# Mutating a minibinder against a flagellar FlaF family protein

The target is a flagellar FlaF family protein from Rhodospirillales.

Target sequence: MAEADFDNLSSLEKDAFGLSRAAVLLDQARENDDAAALTNALNHNLEIWVAIRTFVSKEDNAVPADVRDNLLKLGQYVAEVTFKSAEGLSASDIASLVNINLQISEGLLEGAAS

Starting binder: SLLEELEEFYEEIAELLDETDDDDDREFLRALIEAVEDAIDEKRRNPGGSGPTVRRELNIFSRIFRRFLREIQ

The two are predicted to dock like this:
Amino acid sequence: MAEADFDNLSSLEKDAFGLSRAAVLLDQARENDDAAALTNALNHNLEIWVAIRTFVSKEDNAVPADVRDNLLKLGQYVAEVTFKSAEGLSASDIASLVNINLQISEGLLEGAAS
Amino acid sequence: SLLEELEEFYEEIAELLDETDDDDDREFLRALIEAVEDAIDEKRRNPGGSGPTVRRELNIFSRIFRRFLREIQ
């Protein structure tokens, strides 16, 4: 994923953009029963969540501690499901990833919209 | 329809991109229009697909775009 300039869009809006895009790719891969697309979407999604972990782990970010802790827990769950995919994922696993991404994406925009 | 809504959004972004000179603003608009184009292409290939999820993405993209418009005003 290309890192566009942050100057015109907040880091949170870029995360919301990426999270929603990844959610659609996951859901479409499941709908199409396309194993290669699913693998690519899972790895892409994990990269986004790794970037989120790196951002919230920095001491100079403005993220409240409880939000940071929640994002770290969700990122760990994303990683666990992504590694589980080598053995096969249920539709429920994929739906959970899609829902998490959309909820966090929407939440980031709600926090930024004030 | 969802496809018509995506196509209208594409045109709106493209029109603004043609009017925008700032390099950073153009990069943002290109990233957004590329994502919308991908959704259009996929919807055309698989019309029975992930309608509710794509609609949520369109709503998110629309909110981001409208915030961008306010900032350049």
């Amino acid at each position: 994923m290309a890192e566009a300039d942050f100057d015109n869009l907040s880091s949170l809006e870029k995360d919301a953009f990426g999270l929603s895009r990844a959610a659609v790719l996951l859901d479409q891969a499941r709908e199409n029963d396309d194993a290669a697309a699913l693998t690519n979407a899972l790895n892409h999604n994990l990269e986004i969540w790794v970037a989120i972990r790196t951002f919230v782990s920095k001491e100079d970010n403005a993220v409240p501690a409880d939000v940071r802790d929640n994002l770290l827990k969700l990122g760990q769950y994303v990683a666990e499901v992504t590694f589980k995919s080598a053995e096969g994922l249920s539709a429920s696993d994929i739906a959970s990833l899609v829902n998490i991404n959309l909820q966090i994406s929407e939440g980031l925009l709600e926090g930024a919209a004030s | 329809s969802l496809l018509e809504e995506l196509e209208e959004f594409y045109e709106e972004i493209a029109e603004l991109l043609d009017e925008t000179d700032d390099d950073d603003d153009r990069e943002f608009l290109r990233a957004l229009i590329e994502a919308v184009e991908d959704a259009i292409d996929e919807k055309r290939r698989n019309p029975g697909g992930s309608g509710p999820t794509v609609r949520r993405e369109l709503n998110i993209f629309s909110r981001i775009f409208r915030r961008f418009l306010r900032e350049i005003q």

All structures and outcomes here are computed predictions, unverified by experiment.

## 1. After Asp25→Gln and Glu57→Leu, does the binder bind the target more or less avidly?

More avidly, the prediction suggests, so this mutant becomes the running best. Binder position 25, in helix 2, makes no lasting contact before or after. In helix 3, Leu57 gives up glutamate's salt bridge to target Arg21, stays against Ser20 and Val24, and reaches Leu102. Leucine plausibly suits this largely nonpolar patch, though neither mutation is tested alone.

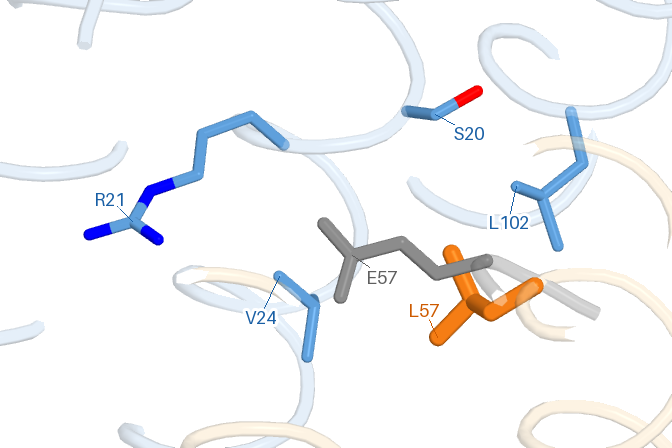
Glu57→Leu beside target Ser20, Arg21, Val24 and Leu102, with the old side chain gray, the new one orange and target residues blue. Only one of the repeated predictions is pictured each time, with dashes for its possible hydrogen bonds; some don't hold up in repeat predictions, and the text doesn't count them.

## 2. If Glu34→Asp and Arg56→Ala were adopted, would they be worth keeping?

No, predicted binding declines sharply, and the mutant cannot be placed reliably on the target. In the running best, Glu34 in helix 2 pairs with target Arg21, while Arg56 in helix 3 hydrogen-bonds to Asn99, lies against Leu102 and forms a salt bridge with Glu106. Alanine can replace little of that, although the shorter aspartate may share the blame.

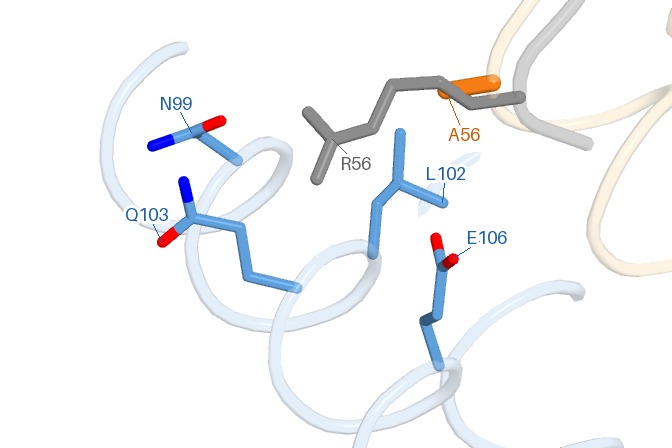
Arg56→Ala with target Asn99, Leu102, Gln103 and Glu106.

## 3. Does the Ile60→Phe, Arg63→Lys mutant bind less or more avidly than the running best?

Far less avidly, by prediction, and its position on the target is uncertain. Both original residues sit in helix 3 against target Leu109; Ile60 also touches Glu106, and Arg63 hydrogen-bonds to the Leu109 backbone. Phenylalanine may be too bulky, or lysine a poor substitute for arginine's broad hydrogen-bonding tip.

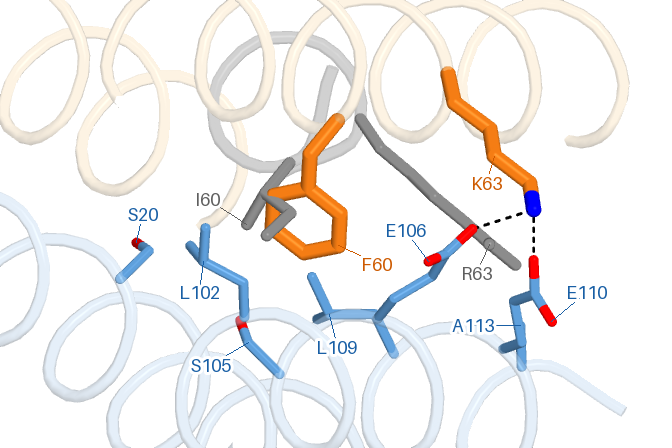
Ile60→Phe and Arg63→Lys near target Ser20, Leu102, Glu106, Leu109 and Glu110.

## 4. After Asp38→Ala, does the binder bind more or less avidly?

Much more avidly, the model indicates, making this the running best. In helix 2, alanine keeps aspartate's contacts with target Val24 and Gln28 but loses a salt bridge to Arg21 and a backbone hydrogen bond to Gln28. Binder Phe61 now meets Arg21, and Ile64 meets Ala16. Holding a charge beside nonpolar Val24 may have cost more than those bonds repaid.

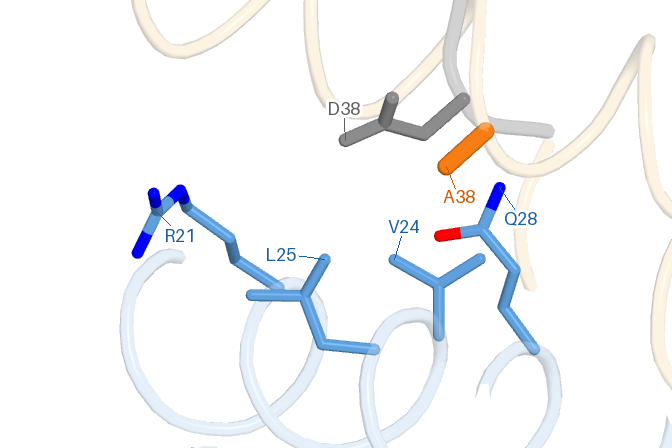
Asp38→Ala with target Arg21, Val24, Leu25 and Gln28.

## 5. Would Gln25→Tyr be worth keeping for binding purposes?

No, computed binding falls steeply. Gln25 in helix 2 only grazes target Asp5 and Phe6, and tyrosine finds no stable partner. Binder Phe28 loses target Phe6, while Glu42 and Arg45 lose Asp27 and Asn32. The ring may disturb how the helix sits, but its own contacts hardly explain so large a drop.

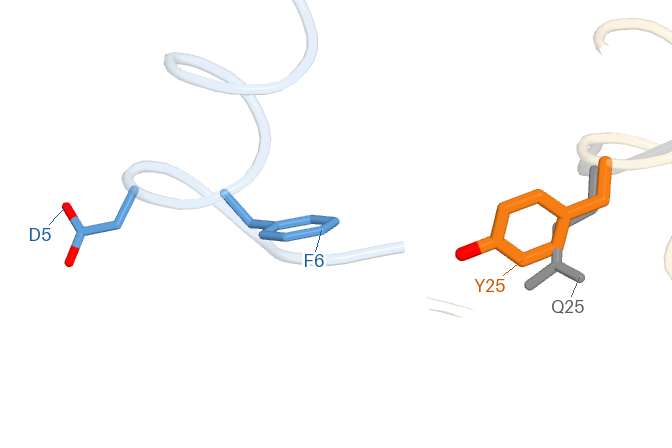
Gln25→Tyr near target Asp5 and Phe6.

## 6. Is the Arg63→Gln mutant a weaker or stronger binder than the running best?

Far weaker, according to the prediction, with no dependable binding arrangement. In the running best, Arg63 in helix 3 rests on target Leu109 and forms a salt bridge with Glu110. Glutamine is shorter and neutral, so reach and charge probably both matter.

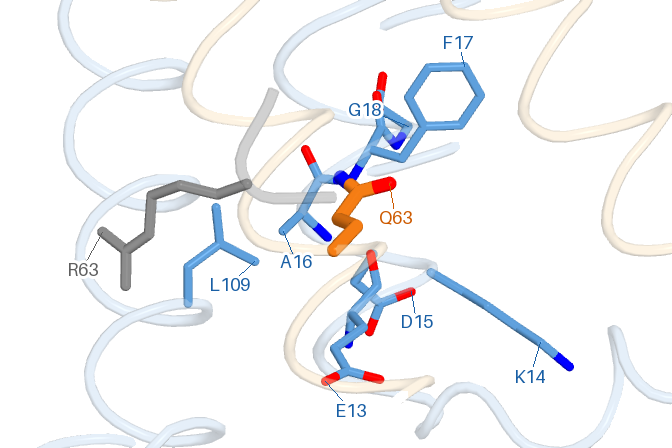
Arg63→Gln, laid onto the earlier design's pose, with target residues including Glu13, Ala16, Phe17 and Leu109.

## 7. After Ile64→Thr, does the binder hold the target more or less tightly?

Much less tightly in the model, and the binder shifts. Ile64 in helix 3 nestles among target Ala16, Phe17 and Leu109; threonine keeps Phe17 and Leu109 but loses Ala16. Contacts to Arg21, Asp27 and Asn32 disappear elsewhere. A smaller, polar side chain apparently fills this hydrophobic site poorly.

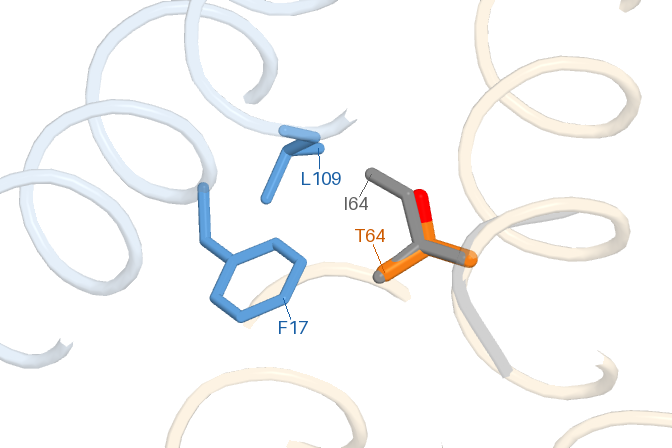
Ile64→Thr with target Phe17 and Leu109, the old binder laid onto the new pose.

## 8. If Ala35→Val and Ala39→Phe were adopted, would binding benefit?

No, it is predicted to suffer greatly. These helix 2 alanines only brush the target, whereas Val35 presses on target Arg21 and Val24, and Phe39 on Val24. Yet binder Ala38 loses Val24, and Glu42 and Arg45 lose Asp27 and Asn32. The added bulk may prop the helix away from the surface.

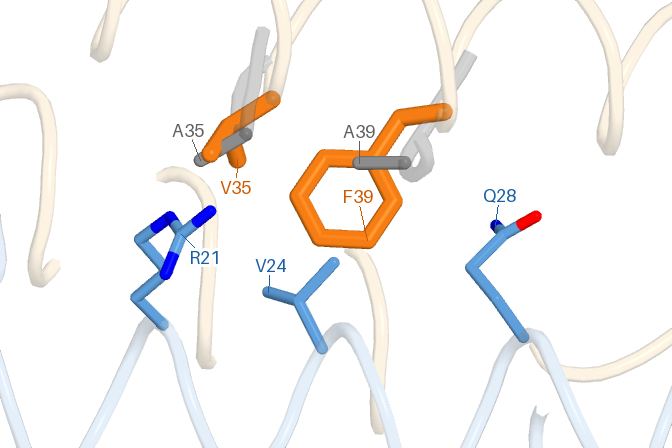
Ala35→Val and Ala39→Phe with target Arg21, Val24 and Gln28.

## 9. Does the Arg45→Pro, Arg56→Phe mutant bind less or more avidly than the running best?

Far less avidly, the calculation suggests, and it finds no convincing placement. Arg45 normally hydrogen-bonds to target Asn32 from the end of helix 2, which proline could distort. Phenylalanine at 56 cannot reproduce arginine's bonds to target Asn99 and Glu106. Either mutation could be responsible.

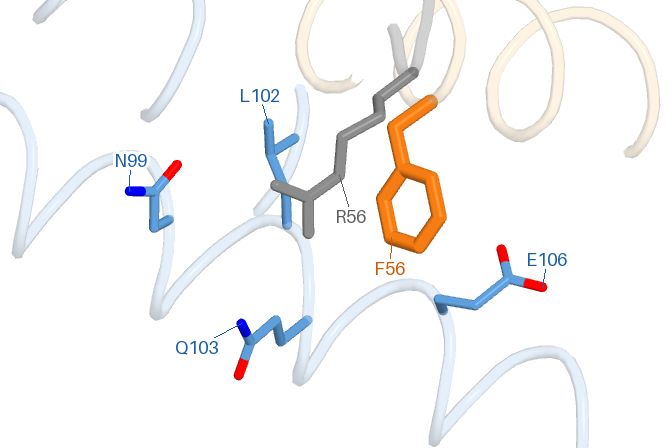
Arg56→Phe with target Asn99, Leu102, Gln103 and Glu106.

## 10. After Leu32→Lys and Ile60→Leu, is binding stronger or weaker?

Much weaker, as modelled, and the docking is unreliable. In the running best, Leu32 in helix 2 touches target Phe17, and Ile60 in helix 3 fits against Ser20, Glu106 and Leu109. Lysine brings charge to a hydrophobic contact, and leucine branches differently from isoleucine; their effects cannot be separated.

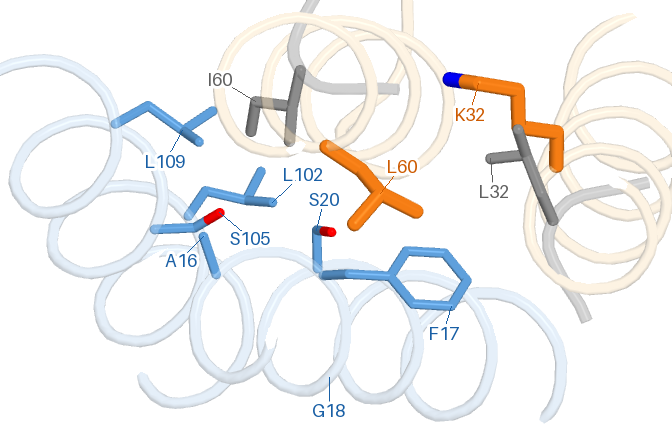
Leu32→Lys and Ile60→Leu, laid onto the earlier design's pose, with target residues including Phe17, Ser20, Leu102 and Leu109.

## 11. Would Glu42→Ser and Gly49→Arg be worth keeping?

Yes, predicted binding improves, and both join the running best. Glu42 in helix 2 lay near the like charges of target Asp27 and Glu31; serine instead hydrogen-bonds to Asp27 and the Gln28 backbone. Early in helix 3, where glycine had no lasting contact, Arg49 pairs with target Glu31, despite nearby Arg30. Binder Asp41 and Ser50 also gain hydrogen bonds. Together, the mutations seem to complement this acidic patch better.

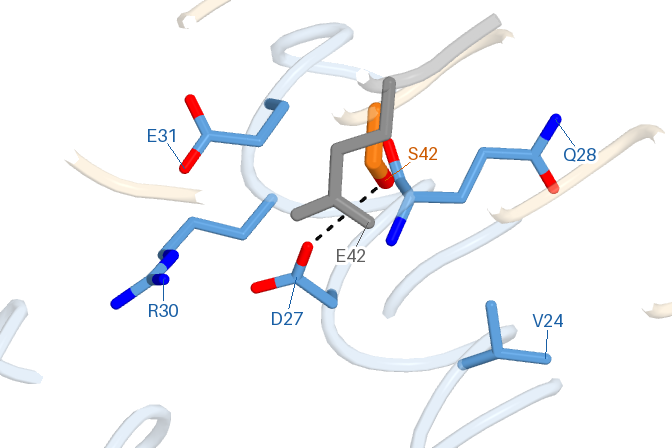
Glu42→Ser with target Val24, Asp27, Gln28, Arg30 and Glu31.

## 12. Does the Leu58→Tyr mutant bind less or more avidly than the running best?

About equally, by prediction, so Leu58 stays. Neither side chain at this helix 3 position engages the target consistently, which probably explains the indifference.

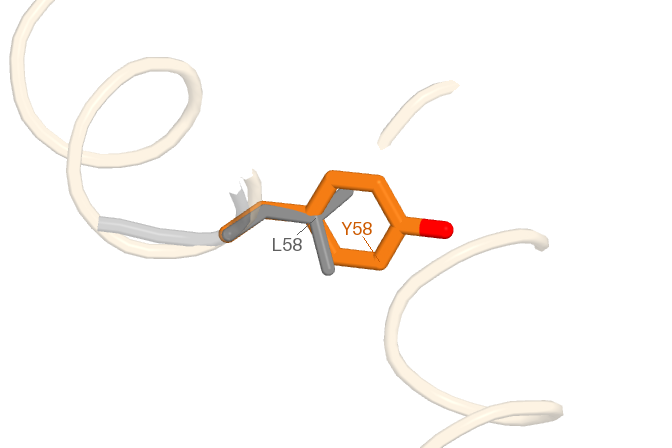
Leu58→Tyr, with no target residue close enough to be drawn.

## 13. After Glu71→Ile, does the binder bind more or less avidly?

Apparently neither; computed binding looks unchanged, and Glu71 is retained. Near the end of helix 3, isoleucine still touches target Asn8 and adds Leu9, but loses a backbone hydrogen bond to Asn8. Binder Gln25 and Ile72 also lose Asn8, so gains and losses may cancel.

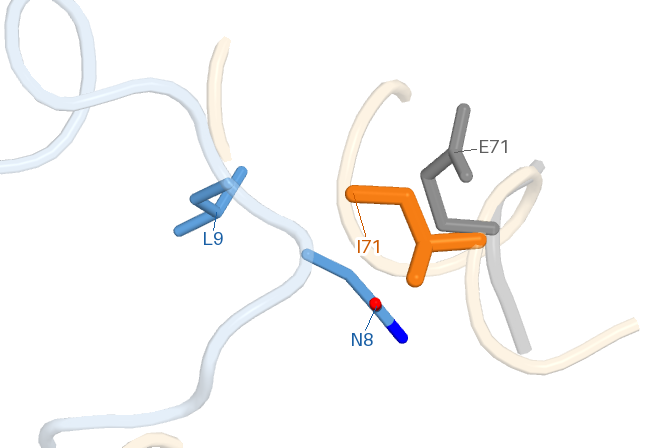
Glu71→Ile with target Asn8 and Leu9.

## 14. If Ser50→Trp and Phe68→Leu were adopted, would they help binding?

No, predicted binding drops heavily. In helix 3, Ser50 hydrogen-bonds to target Asp27 and Glu31, whereas tryptophan merely leans on Asp27. Leu68 keeps phenylalanine's contacts with target Phe6 and Asn8, while binder Ala38 loses Val24 and Gln28. The contacts point toward tryptophan disrupting the polar patch, but the pairing leaves that unproven.

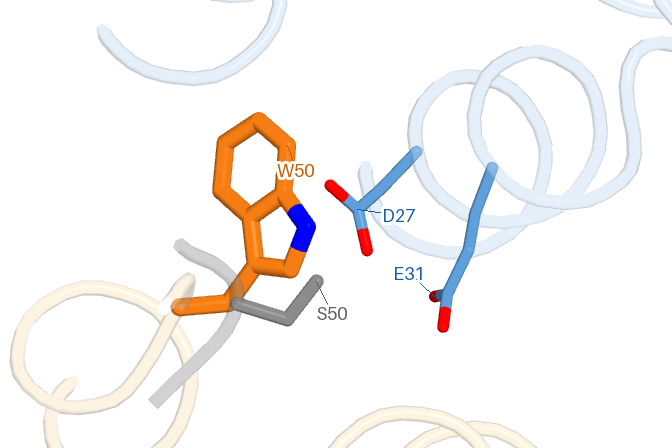
Ser50→Trp with target Asp27 and Glu31.

## 15. Is the Phe61→Tyr, Ile64→Leu mutant a weaker or stronger binder than the running best?

Far weaker in the prediction, which cannot settle on a complex. In the running best, both helix 3 residues touch target Phe17; Phe61 also meets Ser20, and Ile64 meets Leu9, Ala16 and Leu109. This snug surface may not tolerate an added hydroxyl, altered branching, or the two together.

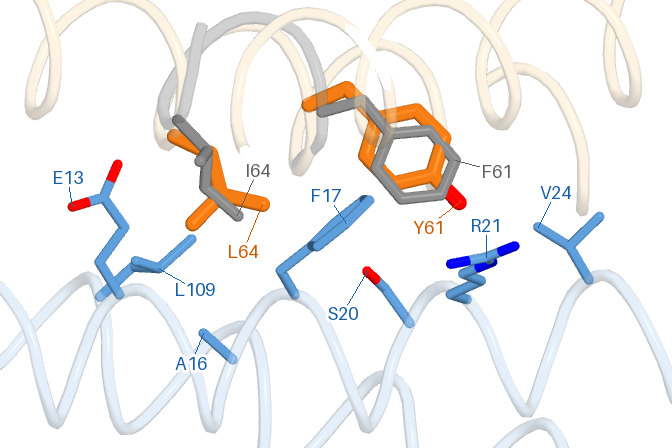
Phe61→Tyr and Ile64→Leu with target residues including Ala16, Phe17, Ser20 and Leu109.

## 16. After Arg49→Phe, does the binder bind more or less avidly?

Much less avidly, the model suggests. The salt bridge from this helix 3 position to target Glu31 vanishes, and the ring only skims Arg30 and Glu31. Binder contacts with target Asn8, Leu9 and Val24 are lost too. Pairing with Glu31 seems to outweigh any repulsion from Arg30.

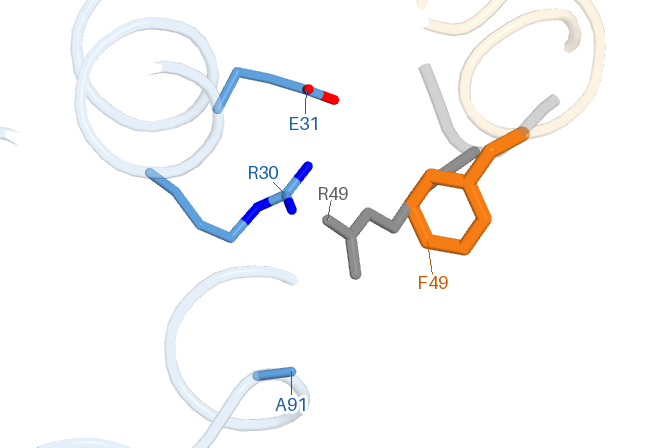
Arg49→Phe with target Arg30, Glu31 and Ala91.

## Which design is best, and what does this target want?

Mutant 11 is the best overall, predicted to bind far better than the start. It carries Asp25→Gln, Asp38→Ala, Glu42→Ser, Gly49→Arg and Glu57→Leu.

Final binder: SLLEELEEFYEEIAELLDETDDDDQREFLRALIEAVEAAIDSKRRNPGRSGPTVRRLLNIFSRIFRRFLREIQ

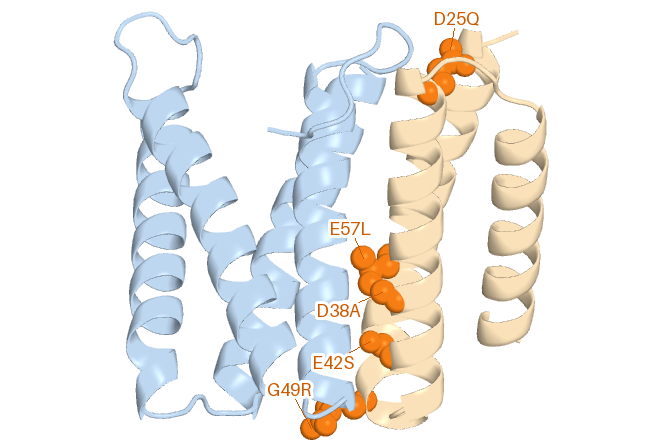
The whole final complex, with the target pale blue, the binder pale orange and side chains that differ from the start as orange spheres.

The predictions favor a closely fitted hydrophobic center: binder Leu32, Leu57, Ile60, Phe61 and Ile64 against target Phe17, Val24, Leu102 and Leu109. Around it, they favor arginines at 49, 56 and 63, reaching target Glu31, Glu106 and Glu110. Small residues suit the neighborhood of target Val24, Asp27 and Glu31, with alanine at binder position 38 and hydrogen-bonding serines at 42 and 50. The evidence is clearest at 38, 49, 63 and 64, where single mutations isolate the effect; positions 58 and 71 tolerate the substitutions tried.

The predictions argue against acidic side chains at 38 and probably 42, tyrosine at 25, added bulk at 35 and 39 together, a small polar residue at 64, and stripping the charge from the arginines that meet the target's glutamates.